The surface this nanobody covers on its target, the ribonuclease P protein component from Cytophagales, runs from a helix across neighbouring strands to a long loop and the end of the C-terminal helix. The structures are computed rather than measured, so every effect on binding drawn from them is a prediction.

The target sequence: MGTFTEHSAEEQPLSYRFPKEERLRSKKLIEQLFREGSSFNSYPLRFVALQVPGSAELPVQVLVSVSKRSFKKAVDRNRIKRQMREAYRLHKHTLSKANPEGGTWCIGILYIGKEKSPFNVISKKLNLGLERLLTK

The starting nanobody: EVQLVESGGGVVQPGGSLRLSCAASGFTISKYNTAWYRQAAGIERELIASISKGGTANYVDSVKGRFTISRDNSENTMYLQMNSLRAEDTGLYYCARIDALRFGKRYWGQGTLVTVSS

Here is the predicted structure of the unmutated complex.
């Protein structure tokens, strides 16, 4: 039953948030994405993408993932995930050039490196991956 | 050259059924994600059903349980079976090939008209 006034959001140039509605959380869609999505690497990252029917109000949903096999300690996986989410927040407006045409893009960003990387490397390679999603 | 040709549209009463066809040439339909869109007058095209290269179908809520997307790989053809049609299903229906790595790049057919009226 909530109606929201968006006056403050209209006055701000860009939001660098990664809210819950932009996060891919559907178990069904996550399974489909990894089974059937198209992929490429931007080492130490791998990108997987799939478009499904959805709301134009939610044109992109993103999942970040770090393998337990590569990093056994949860503290390490969570640190890498935080770095990836921060990099995504900084670069997500690269995707505003896309035209979803009433569908939802499901994007998985996977850390495939064997060792931890500095934030500046993750940030650079994540932005390059986002830009590649837009190229012909 | 990539081509998609829709057919099977027509006039049907509410509650009726139609089957749309999308004949593909210039590519193998089972190697790509493909989809059906519809466009009612004065409204942007809406993605209503998709079938992934692995055969997984997805639908918008307004058509779930009534529409079924499928492929016949031997005929290089995608289908949309539309049952329990309603007046709001009236519109121009397009099939499309979606290139995931080119983020929304689509190859379109010309469209086939579906009119649901009493």
């Amino acid at each position: 039953m909530g109606t929201f006034t968006e006056h403050s959001a209209e006055e701000q140039p860009l939001s660098y948030r990664f809210p819950k509605e932009e996060r891919l959380r559907s178990k069904k869609l996550i399974e489909q994405l990894f089974r059937e999505g198209s992929s490429f690497n931007s080492y130490p990252l791998r990108f997987v993408a799939l478009q499904v029917p959805g709301s134009a109000e939610l044109p992109v949903q993103v999942l970040v993932s770090v393998s337990k096999r590569s990093f056994k300690k949860a503290v390490d996986r969570n640190r890498i995930k935080r770095q990836m989410r921060e990099a995504y927040r900084l670069h997500k407006h690269t995707l505003s050039k896309a035209n979803p045409e009433g569908g939802t893009w499901c994007i998985g960003i996977l850390y495939i490196g064997k060792e931890k990387s500095p934030f500046n490397v993750i940030s650079k390679k994540l932005n390059l991956g986002l830009e590649r999603l837009l190229t012909k | 050259e990539v081509q998609l040709v829709e057919s099977g549209g027509g006039v049907v009463q509410p509650g009726g059924s139609l089957r749309l066809s999308c004949a593909a040439s210039g590519f193998t339909i089972s190697k790509y994600n493909t989809a059906w869109y519809r466009q009612a007058a004065g409204i942007e095209r809406e993605l209503i059903a998709s079938i992934s290269k692995g055969g997984t179908a997805n639908y918008v809520d307004s058509v779930k349980g009534r529409f079924t997307i499928s492929r016949d790989n031997s005929e290089n053809t995608m289908y949309l079976q539309m049952n329990s049609l309603r007046a709001e299903d009236t519109g121009l229906y397009y099939c499309a090939r979606i290139d995931a790595l080119r983020f929304g790049k689509r190859y379109w057919g010309q469209g086939t008209l579906v009119t649901v009226s009493s």

Numbering is sequential along each chain, not by an antibody scheme. Each candidate makes one change to the parent, the best binder so far.

The first candidate changes asparagine 58 to tyrosine in CDR2, where the asparagine hydrogen-bonds to target Gln32 and lies against Val52 and Pro53. When this is introduced, predicted binding declines sharply. The model cannot place the binder reliably, so a poor fit for the ring is only a guess.

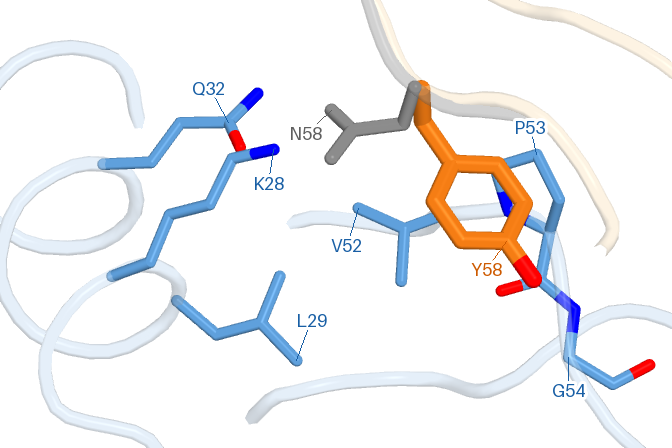
Asparagine 58 (gray) to tyrosine (orange), overlaid on the parent's pose, with target Gln32, Val52 and Pro53 in blue. Dashes in these pictures mark polar contacts in a single prediction; the text counts only contacts that most of the models share.

In CDR3, phenylalanine 103 to asparagine replaces a ring nestled among target Leu95, Ala98, Trp105, Ile107, Leu133 and Leu134. With this change, the modelled association seems to improve greatly, and the candidate becomes the parent. Asn103 keeps a backbone hydrogen bond to target Leu133, still touches Ala98 and Leu134, and adds a bond to the Asn99 backbone. Satisfying the loop's backbone may matter more here than covering hydrophobic surface.

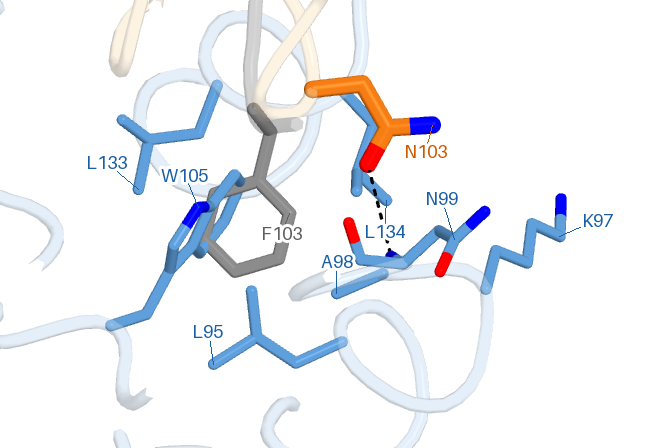
Phenylalanine 103 to asparagine, with target Ala98, Asn99, Trp105 and Leu134.

Leucine 101 to phenylalanine enlarges a CDR3 residue resting on target Ser38, Ser39 and Phe40. Compared with the parent, it produces much looser predicted binding. The ring also reaches target Leu133, but binder Asn103 loses its bond to target Asn99 and binder Ala100 leaves target Ala49, suggesting that the bulk displaces CDR3.

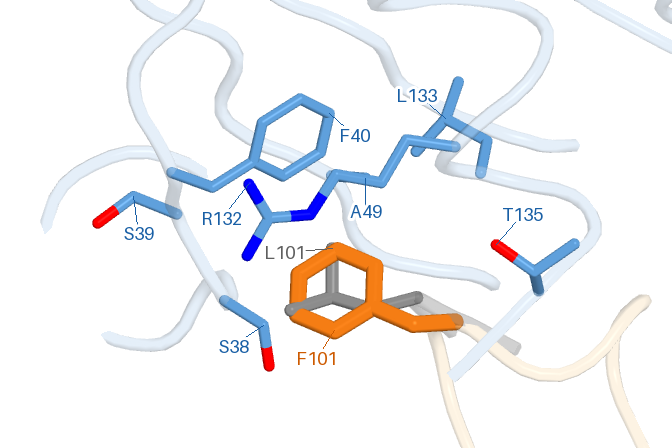
Leucine 101 to phenylalanine, with target Ser38, Phe40 and Leu133.

Glycine 104 to glutamine adds a side chain where CDR3 only grazes target Gln51 and Trp105. When it is introduced, computed binding falls steeply. The glutamine merely brushes target Trp105, while binder Asn103 loses its bonds to target Asn99 and Leu133. The loop probably needs glycine's small size or backbone freedom.

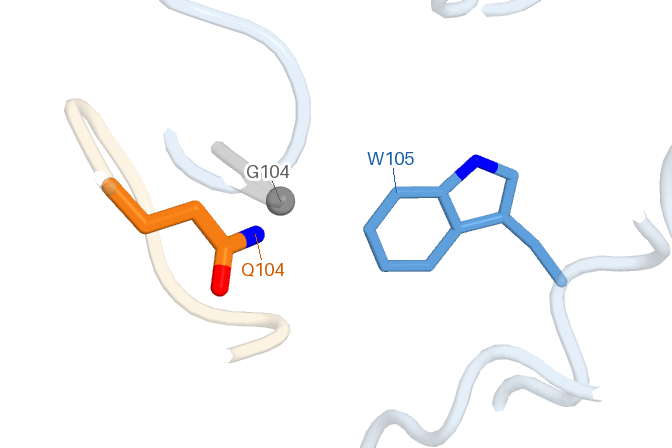
Glycine 104 to glutamine near target Trp105, with the parent overlaid on the new pose.

In CDR1, asparagine 33 to glutamine lengthens an amide that hydrogen-bonds to the backbone of target Gln51. With it, the predicted association seems to improve, and the change is carried forward. Gln33 keeps the bond and now also packs against that residue, plausibly thanks to the extra methylene.

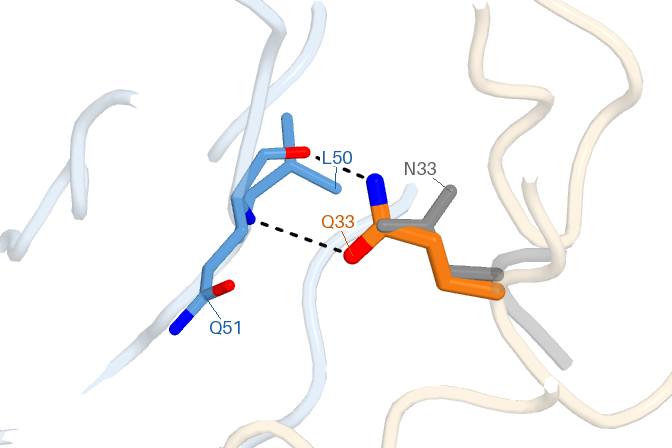
Asparagine 33 to glutamine, with target Leu50 and Gln51.

Serine 52 to tryptophan replaces a CDR2 hydroxyl that bonds to target Gln32 and Glu36. Against the parent, it gives far weaker modelled binding. The indole lies on target Glu36 and Leu50 but makes neither bond, apparently a poor trade on this polar helix face.

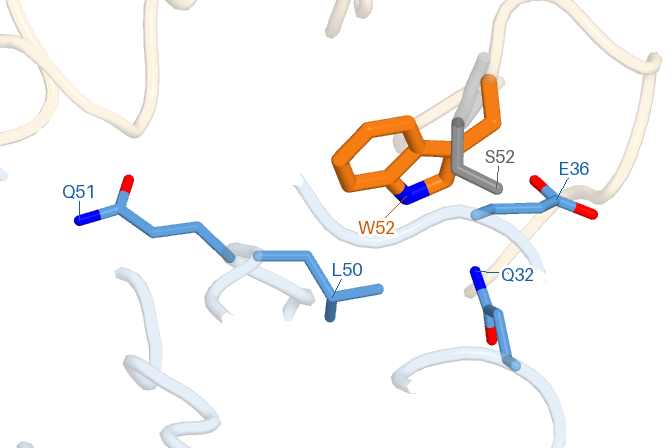
Serine 52 to tryptophan, with target Gln32, Glu36 and Leu50.

Leucine 101 to phenylalanine now comes up in the parent carrying Gln33, where the leucine still covers target Ser38, Ser39 and Phe40. When it is introduced, predicted binding declines. The ring again reaches target Leu133, as does a new backbone bond from binder Arg102. No contact is lost, so the contacts do not explain this result.

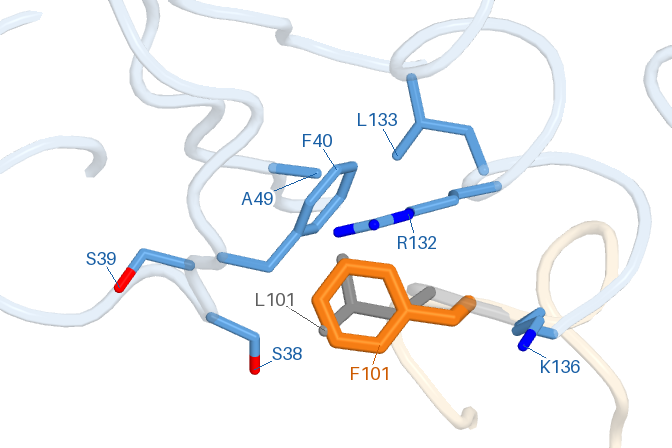
Leucine 101 to phenylalanine, with target Ser39, Phe40, Leu133 and Lys136.

Asparagine 58 to serine shortens the side chain that bridges target Gln32, Val52 and Pro53. With serine, the computed association seems to deteriorate badly. Only the Pro53 contact survives, and binder Ser52 also loses its bond to target Gln32. Serine is probably too short to span the site.

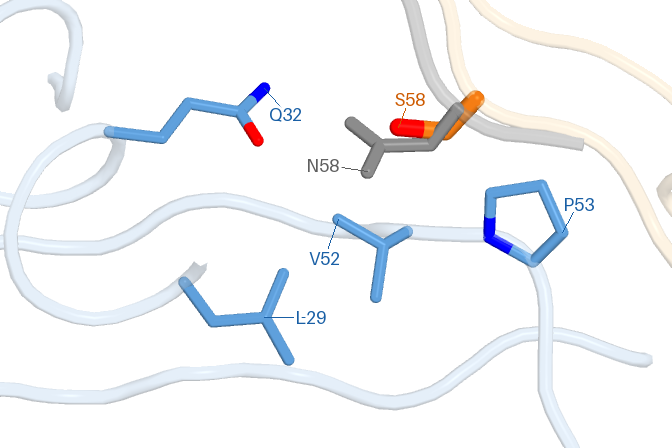
Asparagine 58 to serine, with target Gln32, Val52 and Pro53.

Glycine 54 to tyrosine alters a CDR2 residue whose backbone hydrogen-bonds to target Glu36. Relative to the parent, it produces much looser predicted binding. Packing against Glu36 replaces that bond, and binder Ser52 lets go of target Gln32, as though the side chain disturbs how the turn sits on the helix.

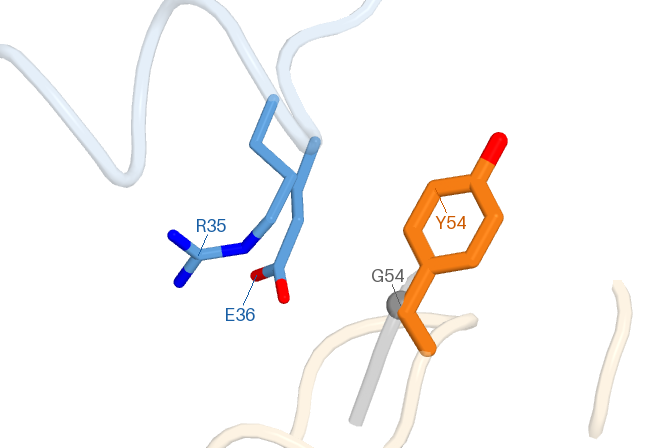
Glycine 54 to tyrosine, with target Arg35 and Glu36.

Asparagine 58 to threonine puts a branched alcohol in place of the amide bonded to target Gln32. When it enters the parent, modelled binding drops sharply. Threonine preserves the packing with target Val52 and Pro53, yet neither it nor binder Ser52 bonds to target Gln32. This points to the amide's reach and hydrogen bonding as what counts.

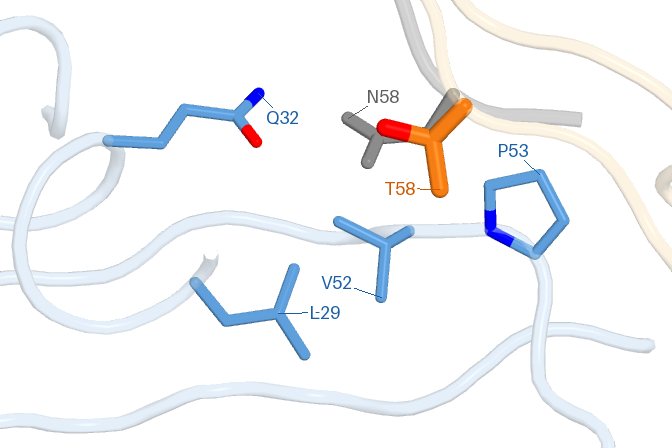
Asparagine 58 to threonine, with target Leu29, Gln32, Val52 and Pro53.

Asparagine 103 to isoleucine removes an amide that, in this parent, bonds to the backbones of target Lys97 and Asn99 and touches Leu134. With isoleucine, the predicted association seems to weaken. It contacts target Ala98, Trp105, Leu133 and Leu134 and retains the backbone bond to Leu133, but its side chain cannot bond to the loop. As with phenylalanine, hydrophobic contact appears not to compensate.

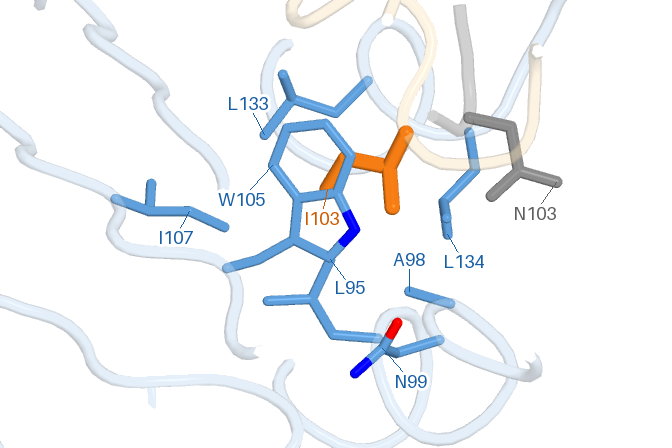
Asparagine 103 to isoleucine, with target Ala98, Trp105, Leu133 and Leu134.

Glycine 54 to glutamate places an acid where the binder's backbone bonds to target Glu36. Compared with the parent, it yields looser computed binding. As with tyrosine, the bond gives way to packing and binder Ser52 loses target Gln32. Charge repulsion may contribute, but losing glycine is the likelier common cause.

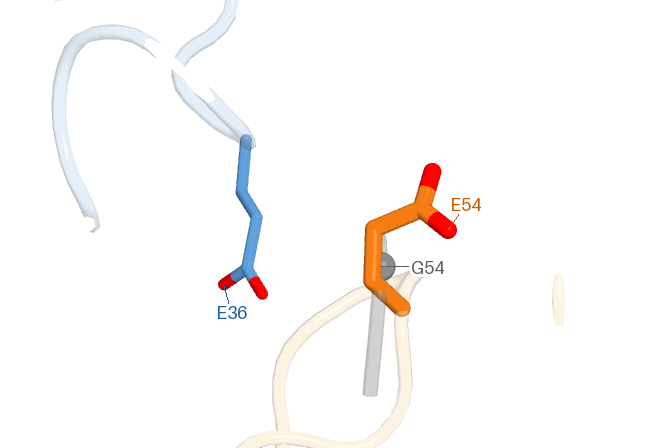
Glycine 54 to glutamate, with target Glu36.

Arginine 102 to tryptophan changes a CDR3 residue lying against the target's terminal Lys136. When it is introduced, predicted binding declines steeply. The indole settles among target Val60, Ala98, Pro100, Trp105, Ile107, Leu133 and Leu134, much of the patch that binder Phe103 originally covers. That seems to rearrange the interface at a cost: binder Ala100 loses target Ala49, and binder Ser52 loses target Gln32.

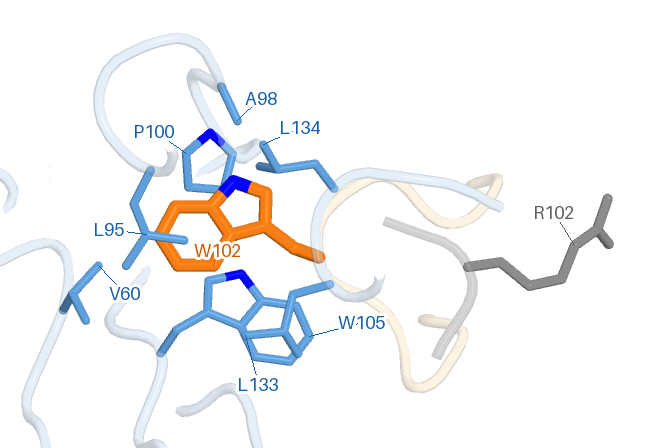
Arginine 102 to tryptophan near target Val60, Trp105 and Leu133, with the parent overlaid on the new pose.

Serine 52 to asparagine swaps the hydroxyl bonded to target Gln32 and Glu36 for an amide. With it, the modelled association seems to improve, making this candidate the parent. Asn52 holds both bonds and adds packing against target Glu36 and Leu50. It probably benefits from filling space while keeping the polar contacts that tryptophan gives up.

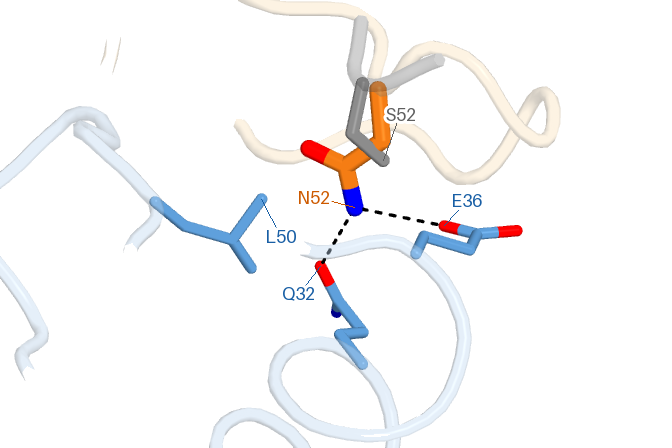
Serine 52 to asparagine, with target Gln32, Glu36 and Leu50.

Glycine 104 to histidine changes a residue that now shares a backbone hydrogen bond with target Asn99. Set against the parent, it produces looser predicted binding. Histidine bonds to the backbones of target Lys97 and Asn99 and touches Ala98 through Pro100. However, binder Asp99 and Ala100 lose their bonds to target Gln51, and binder Tyr37 loses its bond to target Glu101. As with glutamine, a side chain here seems to unseat other contacts.

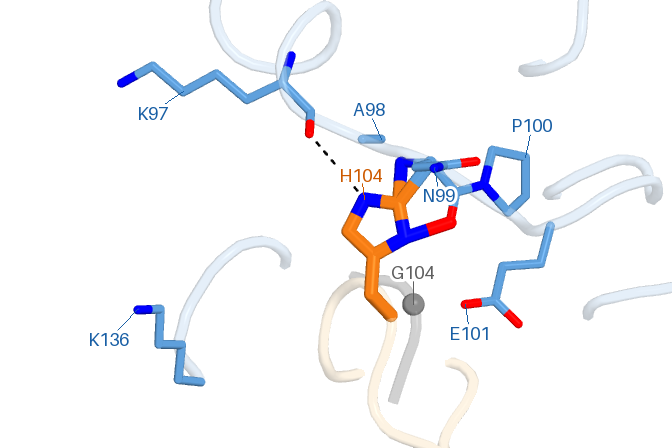
Glycine 104 to histidine, with target Lys97 through Glu101.

The best design combines asparagine 33 to glutamine, serine 52 to asparagine and phenylalanine 103 to asparagine. It has a confidently modelled interface and is predicted to bind far better than the starting nanobody.

Its sequence: EVQLVESGGGVVQPGGSLRLSCAASGFTISKYQTAWYRQAAGIERELIASINKGGTANYVDSVKGRFTISRDNSENTMYLQMNSLRAEDTGLYYCARIDALRNGKRYWGQGTLVTVSS

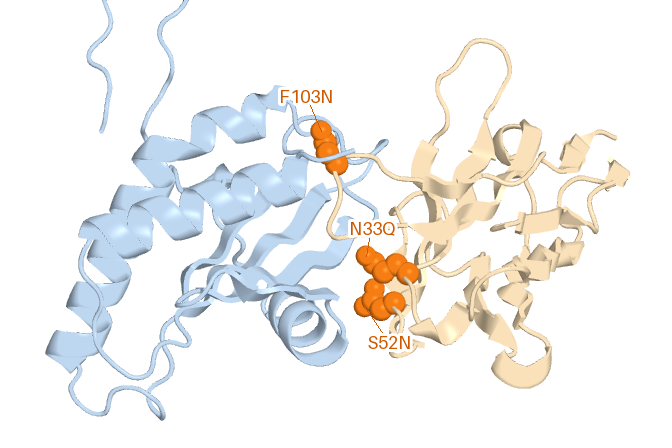
The final complex, with the target pale blue, the binder pale orange and the changed side chains as orange spheres.

Against this target, the predictions favor modestly sized amides that both hydrogen-bond and pack. In CDR2, Asn52 and Asn58 share target Gln32, and the former also holds target Glu36. Binder Gln33 engages the strand backbone at target Gln51, while binder Asn103 links the target's Lys97 and Asn99 to its C-terminal helix. Nearby in CDR3, the models prefer Leu101 on the target's Ser38 to Phe40 strand and Arg102 beside target Lys136.

The predictions also favor keeping binder Gly54 and Gly104, and avoiding short hydroxyl side chains at 58, hydrophobic ones at 103, and aromatic rings at 52, 58, 101 and 102. Extra packing is expected to help mainly when the hydrogen bonds to the target's helix face, strand and loop survive it.